# Mutational analysis of a nanobody designed against a tail fiber assembly protein

The target was a tail fiber assembly protein: MLKLNKLDKNGVFISDYITEDESRPENWTADLVGNGFYKAVYKNAVKDTSTGEWSGGEWIEEGGPSMQENQLNAEAMLKVLRDEANSATYPLSLKIMAGRKLTTSEAEKLNAWIDYTDALDAIDTSNAPDIKWPAKP

The starting nanobody, numbered sequentially along its chain, was: EVQLVESGGGVVQPGGSLRLSCAASGSISKIILMAWYRQAPGKQRELVALINFLRFIESADSVKGRFTISRVNAKDTVYLQMNSLRPEDTALYYCYMLRIRSSDVDEYWGQGTLVTVSS

Here is the predicted structure of the unmutated complex.
Amino acid sequence: MLKLNKLDKNGVFISDYITEDESRPENWTADLVGNGFYKAVYKNAVKDTSTGEWSGGEWIEEGGPSMQENQLNAEAMLKVLRDEANSATYPLSLKIMAGRKLTTSEAEKLNAWIDYTDALDAIDTSNAPDIKWPAKP
Amino acid sequence: EVQLVESGGGVVQPGGSLRLSCAASGSISKIILMAWYRQAPGKQRELVALINFLRFIESADSVKGRFTISRVNAKDTVYLQMNSLRPEDTALYYCYMLRIRSSDVDEYWGQGTLVTVSS
């Protein structure tokens, strides 16, 4: 049982091609595509017209996640960043509510995280993937 | 000077509901958290619920599942939805806001709004 990748005439990945004999699609490669492509294209390859084999190329991404996928990924990132900010700041808030004073360093840290959160709140996730993520304090 | 103004208190029967609101008279920047406290006659003031600048919430065990704190995005307004009220919830309810300026911390307290739960 042999696994190959079926290509279209332009080198775009179509599917795996599984065979137990010598049958081959019109365009194929043994240089199997990896994970993580939306539209994988086998670029700069040499095609053997007698066999249909493409070889010596490299896999290039020519697609990308949808607008909806980009926005969902940005919203998930915001949640992660907010959770990190809470972990960094909540103990300081509890000290203040208990009547204790913050050191100068602690107050600067809390101020920086609040400014960071204001920047996060200003992010429009509909602009994903073109988002300027603020620097962490 | 910024003042906190509470509203929504009143007299209600057990099992009833009230919604408290609190607004600042001016803009408060860099709010660390907003909270509701209450003080019943003869008792110490206690935290009821808080919501921090990251929208994380903490509530007293005695009110969990019955009271919900919330805030309006980008506004200096906080709410307390009070459901399934009990006589022991009778108290003066205070709005509290905590902010930071440079290295100084400012606390703001409202004058309170009275909630009475009785038959």
């Amino acid at each position: 049982m042999l696994k190959l990748n079926k290509l279209d005439k332009n080198g775009v990945f179509i599917s795996d091609y599984i065979t137990e004999d010598e049958s081959r699609p019109e365009n194929w490669t043994a240089d199997l595509v990896g994970n993580g492509f939306y539209k994988a294209v086998y670029k700069n390859a040499v095609k053997d017209t007698s066999t249909g084999e493409w070889s010596g190329g490299e896999w290039i991404e020519e697609g990308g996640p949808s607008m909806q996928e980009n926005q969902l990924n940005a919203e998930a990132m915001l949640k992660v960043l907010r959770d990190e900010a809470n972990s960094a700041t909540y103990p300081l808030s509890l000290k203040i509510m208990a009547g204790r004073k913050l050191t100068t360093s602690e107050a600067e840290k809390l101020n920086a995280w609040i400014d960071y959160t204001d920047a996060l709140d200003a992010i429009d996730t509909s602009n994903a993937p073109d988002i300027k993520w603020p620097a962490k304090p | 000077e910024v003042q906190l103004v509470e509203s929504g208190g009143g007299v209600v029967q057990p099992g009833g509901s009230l919604r408290l609101s609190c607004a600042a008279s001016g803009s408060i920047s860099k709010i660390i958290l907003m909270a509701w406290y209450r003080q019943a006659p003869g008792k110490q003031r206690e935290l009821v619920a808080l919501i921090n600048f990251l929208r994380f919430i903490e509530s007293a065990d005695s009110v969990k599942g019955r009271f919900t704190i919330s805030r309006v995005n980008a506004k200096d307004t906080v709410y307390l939805q009070m459901n399934s009220l009990r006589p022991e919830d009778t108290a003066l309810y205070y709005c509290y806001m905590l902010r930071i300026r440079s290295s100084d911390v400012d606390e703001y307290w409202g004058q309170g709004t009275l909630v009475t739960v009785s038959s």

None of the binders described here was made or assayed, and all structures and binding effects are computational predictions.

## 1. Phe53Asp/Leu54Met

Modeling suggested that, upon the Phe53Asp/Leu54Met mutations in CDR2, the binder lost much of its affinity for the target. In the starting design, Phe53 lay against target Thr89, Ile114 and Thr117, and Leu54 against target Arg82, Ala85, Asn86 and Thr117. The candidate could not be placed reliably on the target. Burying a carboxylate where an aromatic ring had been was probably costly, although the effects of the two mutations could not be separated.

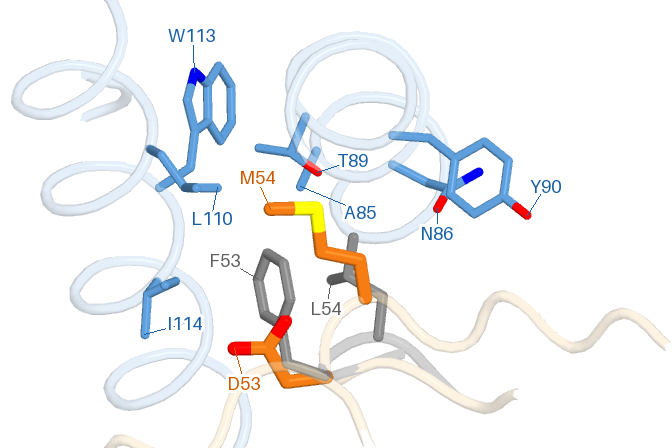
Phe53Asp/Leu54Met laid onto the parent's pose, with old side chains in gray, new ones in orange, and target residues including Asn86, Thr89 and Ile114 in blue. Throughout, dashed lines are the polar contacts of just the one model drawn; the text counts only contacts that most of the models share.

## 2. Leu98Lys

What Leu98Lys produced was weaker predicted binding. In the parent, this CDR3 leucine made a hydrophobic contact with target Ile96, whereas the candidate had no dependable binding mode. An isoleucine offers nothing to compensate a charged amine, which may explain the loss.

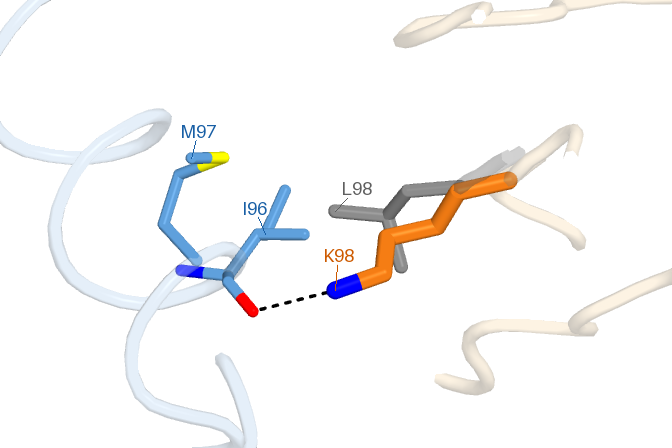
Leu98Lys beside target Ile96 and Met97.

## 3. Leu54His

Predicted affinity for the Leu54His variant went down. The CDR2 leucine had rested among target Arg82, Ala85, Asn86 and Thr117, and with histidine the complex became uncertain. A rigid, polar ring may have been difficult to accommodate so close to the target's helices.

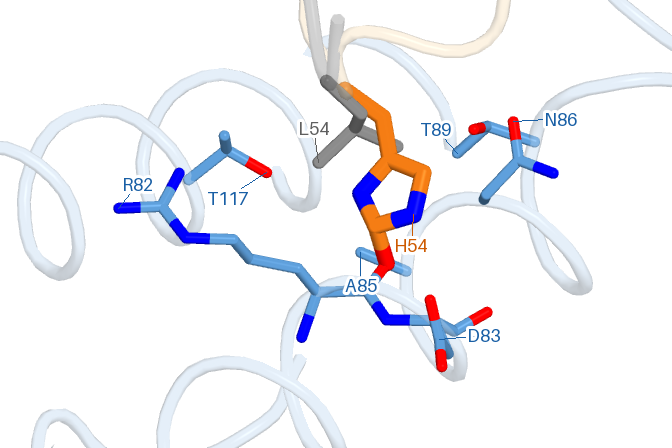
Leu54His with target residues including Arg82, Ala85, Asn86 and Thr117.

## 4. Ile31Val/Ser103Val

The Ile31Val/Ser103Val variant showed greatly improved predicted binding and became the parent. Binder position 31, in CDR1, made no persistent target contact with either side chain. In CDR3, Ser103 had only grazed target Ala107, whereas Val103 settled against it. Elsewhere, binder Phe56 exchanged its contact with target Asp83 for one with Tyr90. Pairing valine with the alanine's methyl group was a plausible source of the gain, but neither mutation was examined alone.

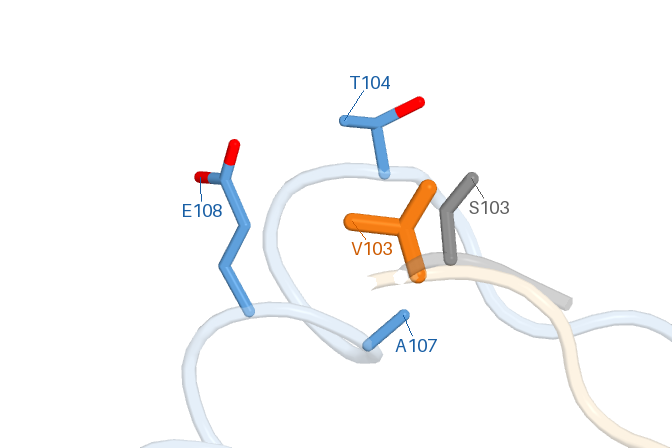
Ser103Val near target Thr104, Ala107 and Glu108.

## 5. Ile100Leu

After Ile100Leu, computed binding to the target was sharply reduced. The parent's Ile100, in CDR3, contacted target Ala107 and Leu110, while leucine reached Leu110 and Asn111. The contacts of binder Leu54 with target Arg82 and of binder Phe56 with target Tyr90 also disappeared. Since the two side chains are isomers, moving the branch point may have shifted how this parent sat on the target, with consequences as far away as CDR2.

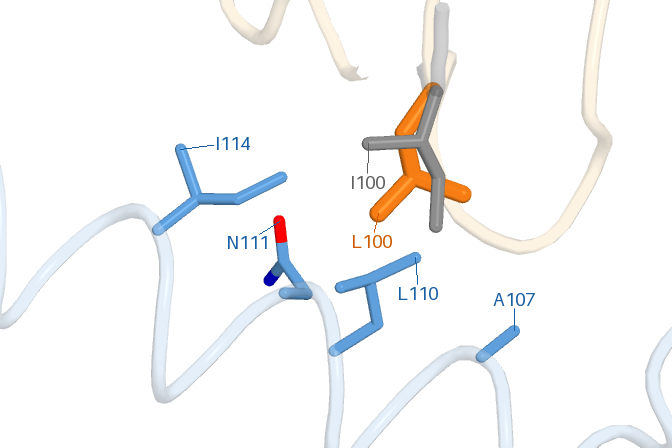
Ile100Leu among target Ala107, Leu110, Asn111 and Ile114.

## 6. Glu58Phe

Here Glu58Phe was examined, and predicted binding was greatly diminished by it. Glu58, in CDR2, had only brushed target Tyr90, and the phenylalanine formed no lasting contact with that ring or any other target residue. So marginal a change in contacts did not explain so large a loss.

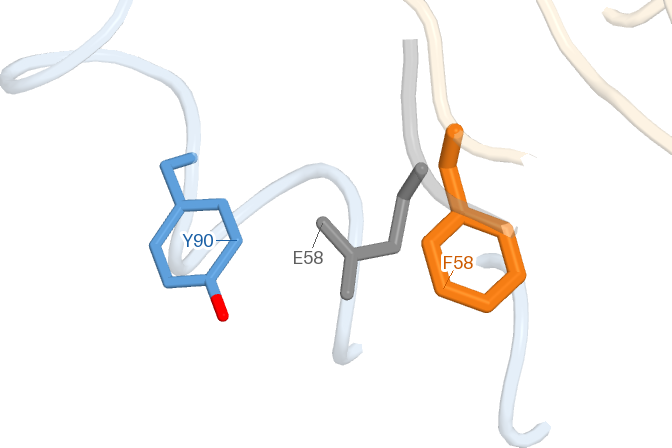
Glu58Phe and target Tyr90.

## 7. Ile100Phe

Modeling suggested that Ile100Phe cost the binder a large part of its affinity. Isoleucine had fitted against target Ala107 and Leu110, but no convincing complex emerged with phenylalanine. Taken with Ile100Leu, this implied that hydrophobicity alone was insufficient at this CDR3 position, and that the ring was probably too bulky.

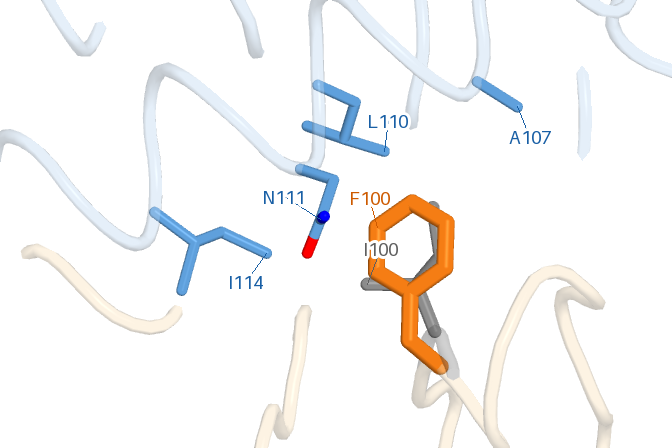
Ile100Phe with target Ala107, Leu110, Asn111 and Ile114.

## 8. Leu54Glu

What Leu54Glu produced was far weaker predicted binding. The leucine's contacts with target Arg82, Ala85, Asn86 and Thr117 gave way to an ill-defined arrangement. Although Arg82 might have offered a salt bridge, the cost of desolvating a carboxylate beside target Ala85, with the acidic Asp121 also nearby, may have been greater.

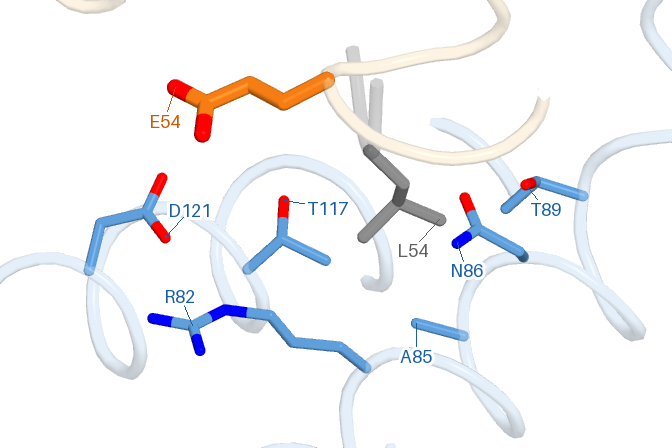
Leu54Glu with target residues including Arg82, Ala85 and Asp121.

## 9. Phe53Leu

Predicted affinity for the Phe53Leu variant fell steeply. Whereas the CDR2 ring had been seated on target Thr89, Ile114 and Thr117, leucine merely skimmed Thr117, Asp118 and Asp121. Binder Ile32 and Ile100 picked up contacts with target Ile114, but binder Lys30 lost both its contact with that residue and its hydrogen bond to target Asn111. The site appeared to favor a flat ring over a branched aliphatic group.

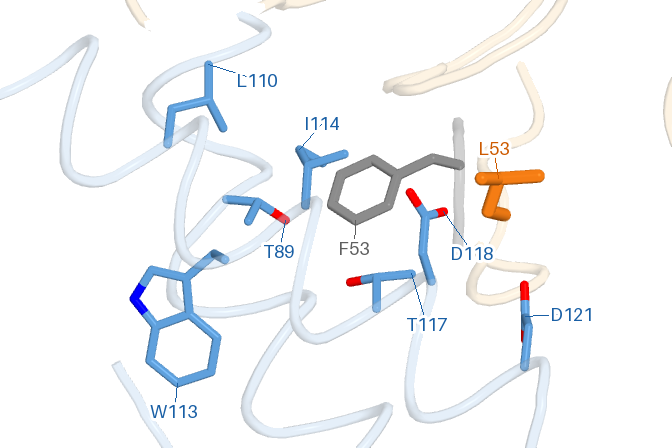
Phe53Leu with target residues including Thr89, Ile114, Thr117, Asp118 and Asp121.

## 10. Ile32Tyr/Leu98Ala

The Ile32Tyr/Leu98Ala variant showed severely reduced binding in the predictions. In the parent, Ile32 of CDR1 met target Leu110, and Leu98 of CDR3 met target Ile96. The candidate's position on the target was unresolved. Tyrosine may have crowded the first hydrophobic contact while alanine fell short of the second, and either could have been responsible.

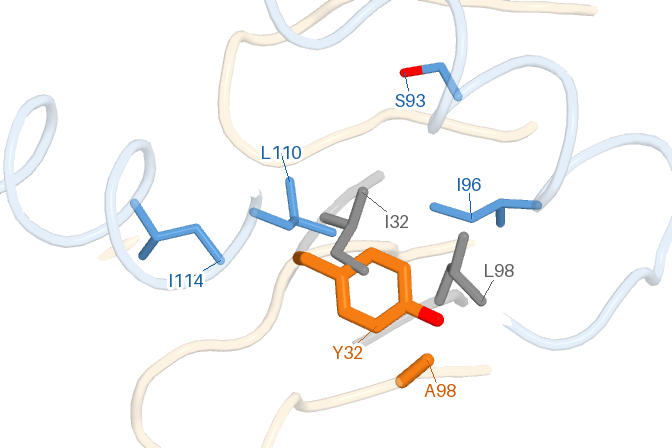
Ile32Tyr/Leu98Ala with target Ser93, Ile96, Leu110 and Ile114.

## 11. Leu54Ala

After Leu54Ala, computed binding to the target was improved, and the mutation was carried forward. Alanine kept the contacts with target Ala85 and Asn86 while giving up those with Arg82 and Thr117. Its neighbor in the binder, Arg55, now lay along target Arg82 and formed a salt bridge with Asp121. The gain came despite binder Lys30, Leu33 and Ile100 loosening from target Ile114, Met97 and Leu110, respectively.

A methyl group may have left Arg55 room to settle, a reading consistent with the poor results for the larger histidine and glutamate. Leucine had touched more of the target without being the more favorable residue.

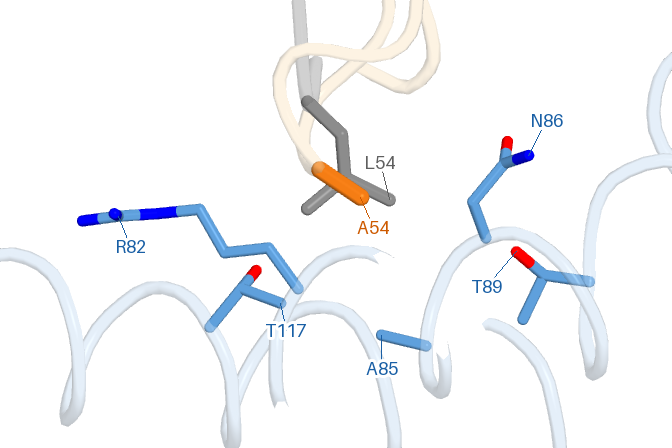
Leu54Ala among target Arg82, Ala85, Asn86, Thr89 and Thr117.

## 12. Ile100Leu/Ser102Gly

When Ile100Leu/Ser102Gly was examined, predicted binding was essentially unaffected, and the parent was retained. In CDR3, position 100 traded target Ala107 for Leu110 while staying against Asn111. Ser102 had made a backbone hydrogen bond to target Asn111, whereas Gly102 only grazed Ala107. Ile100Leu alone had been very damaging earlier, so glycine's flexibility may have helped the loop accommodate leucine. However, the parent had since acquired Ala54, which could also have altered its tolerance.

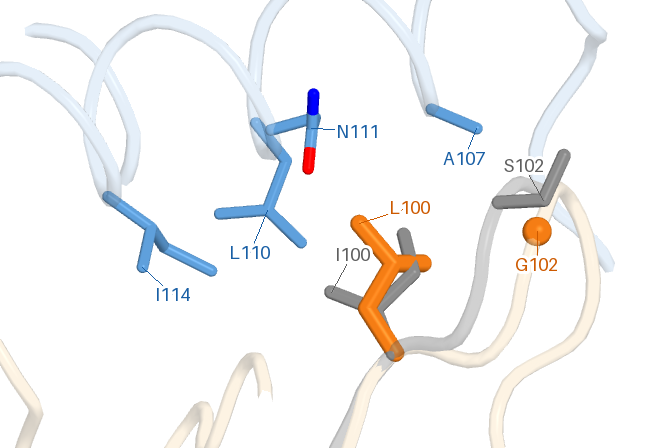
Ile100Leu/Ser102Gly beside target Ala107, Leu110, Asn111 and Ile114.

## 13. Asn52Val

Modeling suggested that, upon Asn52Val, the binder suffered a major loss of affinity. Asn52, in CDR2, had been hydrogen-bonded to target Asn86, and the candidate yielded no trustworthy complex. A valine side chain can neither donate nor accept a hydrogen bond, so the mutation probably removed a polar link that helped to position the loop.

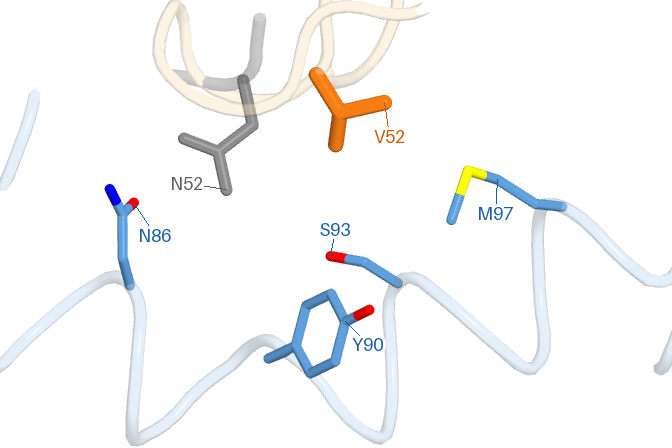
Asn52Val with target Asn86, Tyr90, Ser93 and Met97.

## 14. Leu33Pro/Arg55Gln

What Leu33Pro/Arg55Gln produced was much weaker modeled binding. Leu33, in CDR1, had lightly touched target Ser93 and Met97. Arg55, in CDR2, had paired with target Asp121 while lying against the like-charged Arg82. No reliable geometry was obtained for the candidate. Neutral glutamine could not have preserved the salt bridge, and proline may have distorted the backbone, but their individual contributions remained unknown.

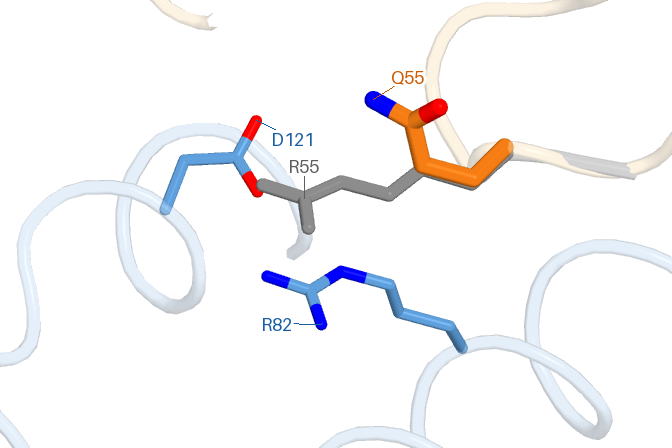
Arg55Gln laid onto the parent's pose, with target Arg82 and Asp121.

## 15. Glu58Pro

Predicted affinity for the Glu58Pro variant declined. The glutamate's glancing contact with target Tyr90 was lost, and proline made no stable contact of its own. As with phenylalanine, the interface offered little explanation, and glutamate may instead have supported the local structure of the binder.

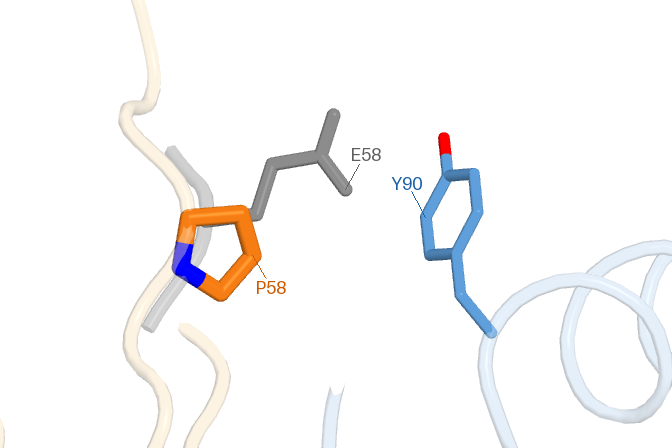
Glu58Pro shown with target Tyr90.

## 16. Phe53His

The Phe53His variant showed improved predicted binding and became the parent. Phenylalanine had by this stage been in contact with target Thr89, Leu110, Trp113, Ile114 and Thr117. Histidine remained against Thr89, Ile114 and Thr117 and added hydrogen bonds to both threonines. Binder Lys30 and Ile32 also gained contact with target Ile114, and binder Leu50 with target Tyr90, although binder Ser102 lost its backbone hydrogen bond to target Asn111.

The imidazole probably suited this partly polar site because it kept the flat shape that leucine lacked while offering partners to the threonine hydroxyls. Unlike aspartate, it could do so without carrying a charge.

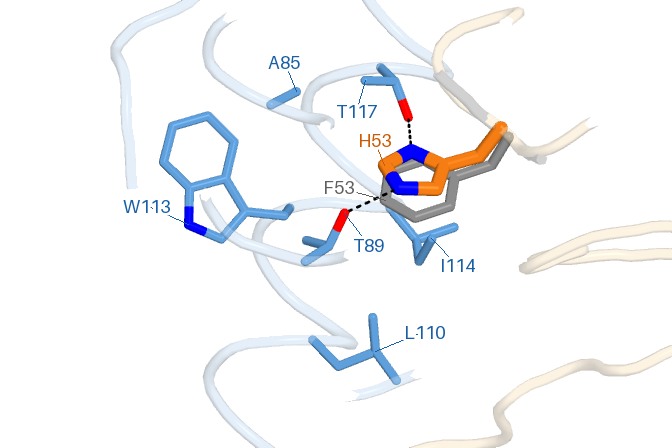
Phe53His among target residues including Thr89, Trp113, Ile114 and Thr117.

## 17. Leu33Gln

After Leu33Gln, computed binding was about the same, and the mutation was not kept. The CDR1 leucine had been at the edge of contact with target Ser93 and Met97, and glutamine brushed only Met97. Binder His53 gained a contact with target Trp113 and a backbone hydrogen bond to Thr117, and binder Arg71 formed a salt bridge with target Asp121. Conversely, binder Lys30 parted from target Ile114, and binder Leu50 from target Tyr90 and Met97. These changes apparently offset one another.

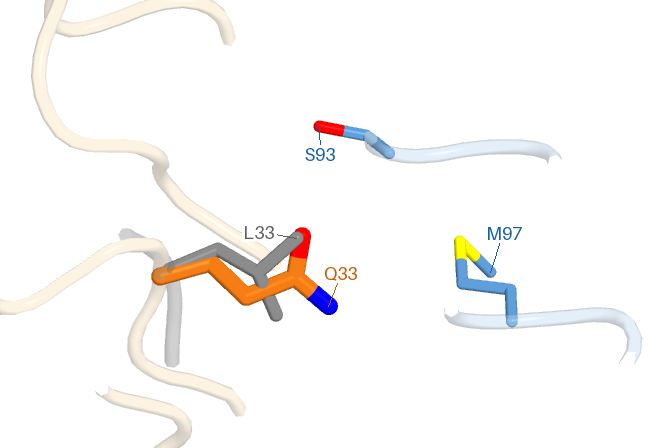
Leu33Gln near target Ser93 and Met97.

## 18. Val103Ile

Here Val103Ile was examined, and predicted binding was little affected by it, so the parent stood. Both side chains rested on target Ala107 from CDR3. Valine seemed already sufficient to cover this small nonpolar patch, and the additional carbon found no new partner.

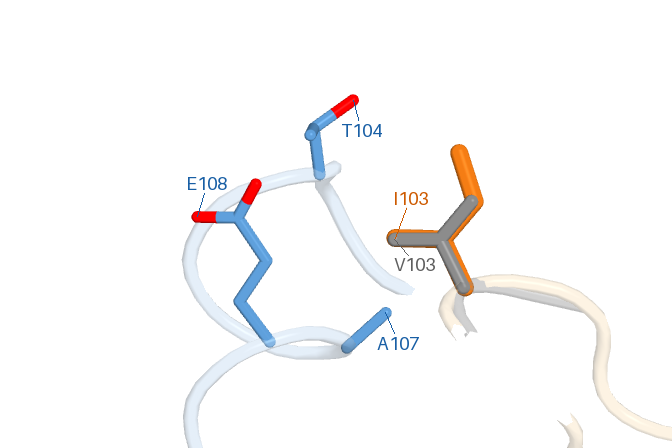
Val103Ile beside target Thr104, Ala107 and Glu108.

## The resulting design and the target's preferences

The best design overall carried Ile31Val/Phe53His/Leu54Ala/Ser103Val and was predicted, with a well-defined interface, to bind far better than the starting nanobody.

Its sequence was: EVQLVESGGGVVQPGGSLRLSCAASGSISKVILMAWYRQAPGKQRELVALINHARFIESADSVKGRFTISRVNAKDTVYLQMNSLRPEDTALYYCYMLRIRSVDVDEYWGQGTLVTVSS

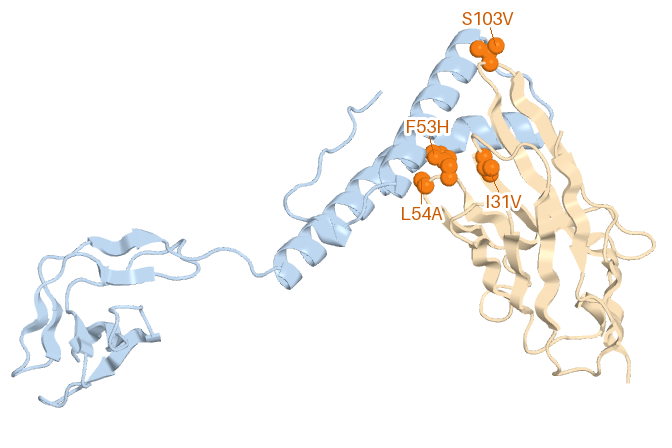
The whole final complex, with the target in pale blue, the binder in pale orange, and side chains that differ from the start as orange spheres.

On this helical surface, the predictions favored a closely fitted CDR2. The preferred binder residues were an asparagine at 52 to hydrogen-bond with target Asn86, a flat, hydrogen-bonding histidine at 53 between target Thr89 and Thr117, and a small alanine at 54 against target Ala85 and Asn86. Basic residues complemented the target's aspartates, with binder Lys30 paired to Asp115, Arg55 to Asp121, and framework Lys75 to Asp118 and Asp121, although none of these salt bridges was probed in isolation.

Elsewhere, the favored design relied mainly on nonpolar contacts. In CDR3, Leu98 and Val105 covered target Ile96, Ile100 met target Ala107, Leu110 and Asn111, and either valine or isoleucine at 103 suited target Ala107. Binder Ile32 lay on target Leu110 and Ile114, while binder Leu47, Leu50 and Phe56 between them covered target Met97 and Tyr90.

The predictions disfavored valine at binder position 52, leucine at 53, histidine or glutamate at 54, lysine at 98 and phenylalanine at 100, where leucine was tolerated only alongside Gly102 and Ala54. They also favored keeping binder Glu58 over phenylalanine or proline, even though it scarcely reached the target.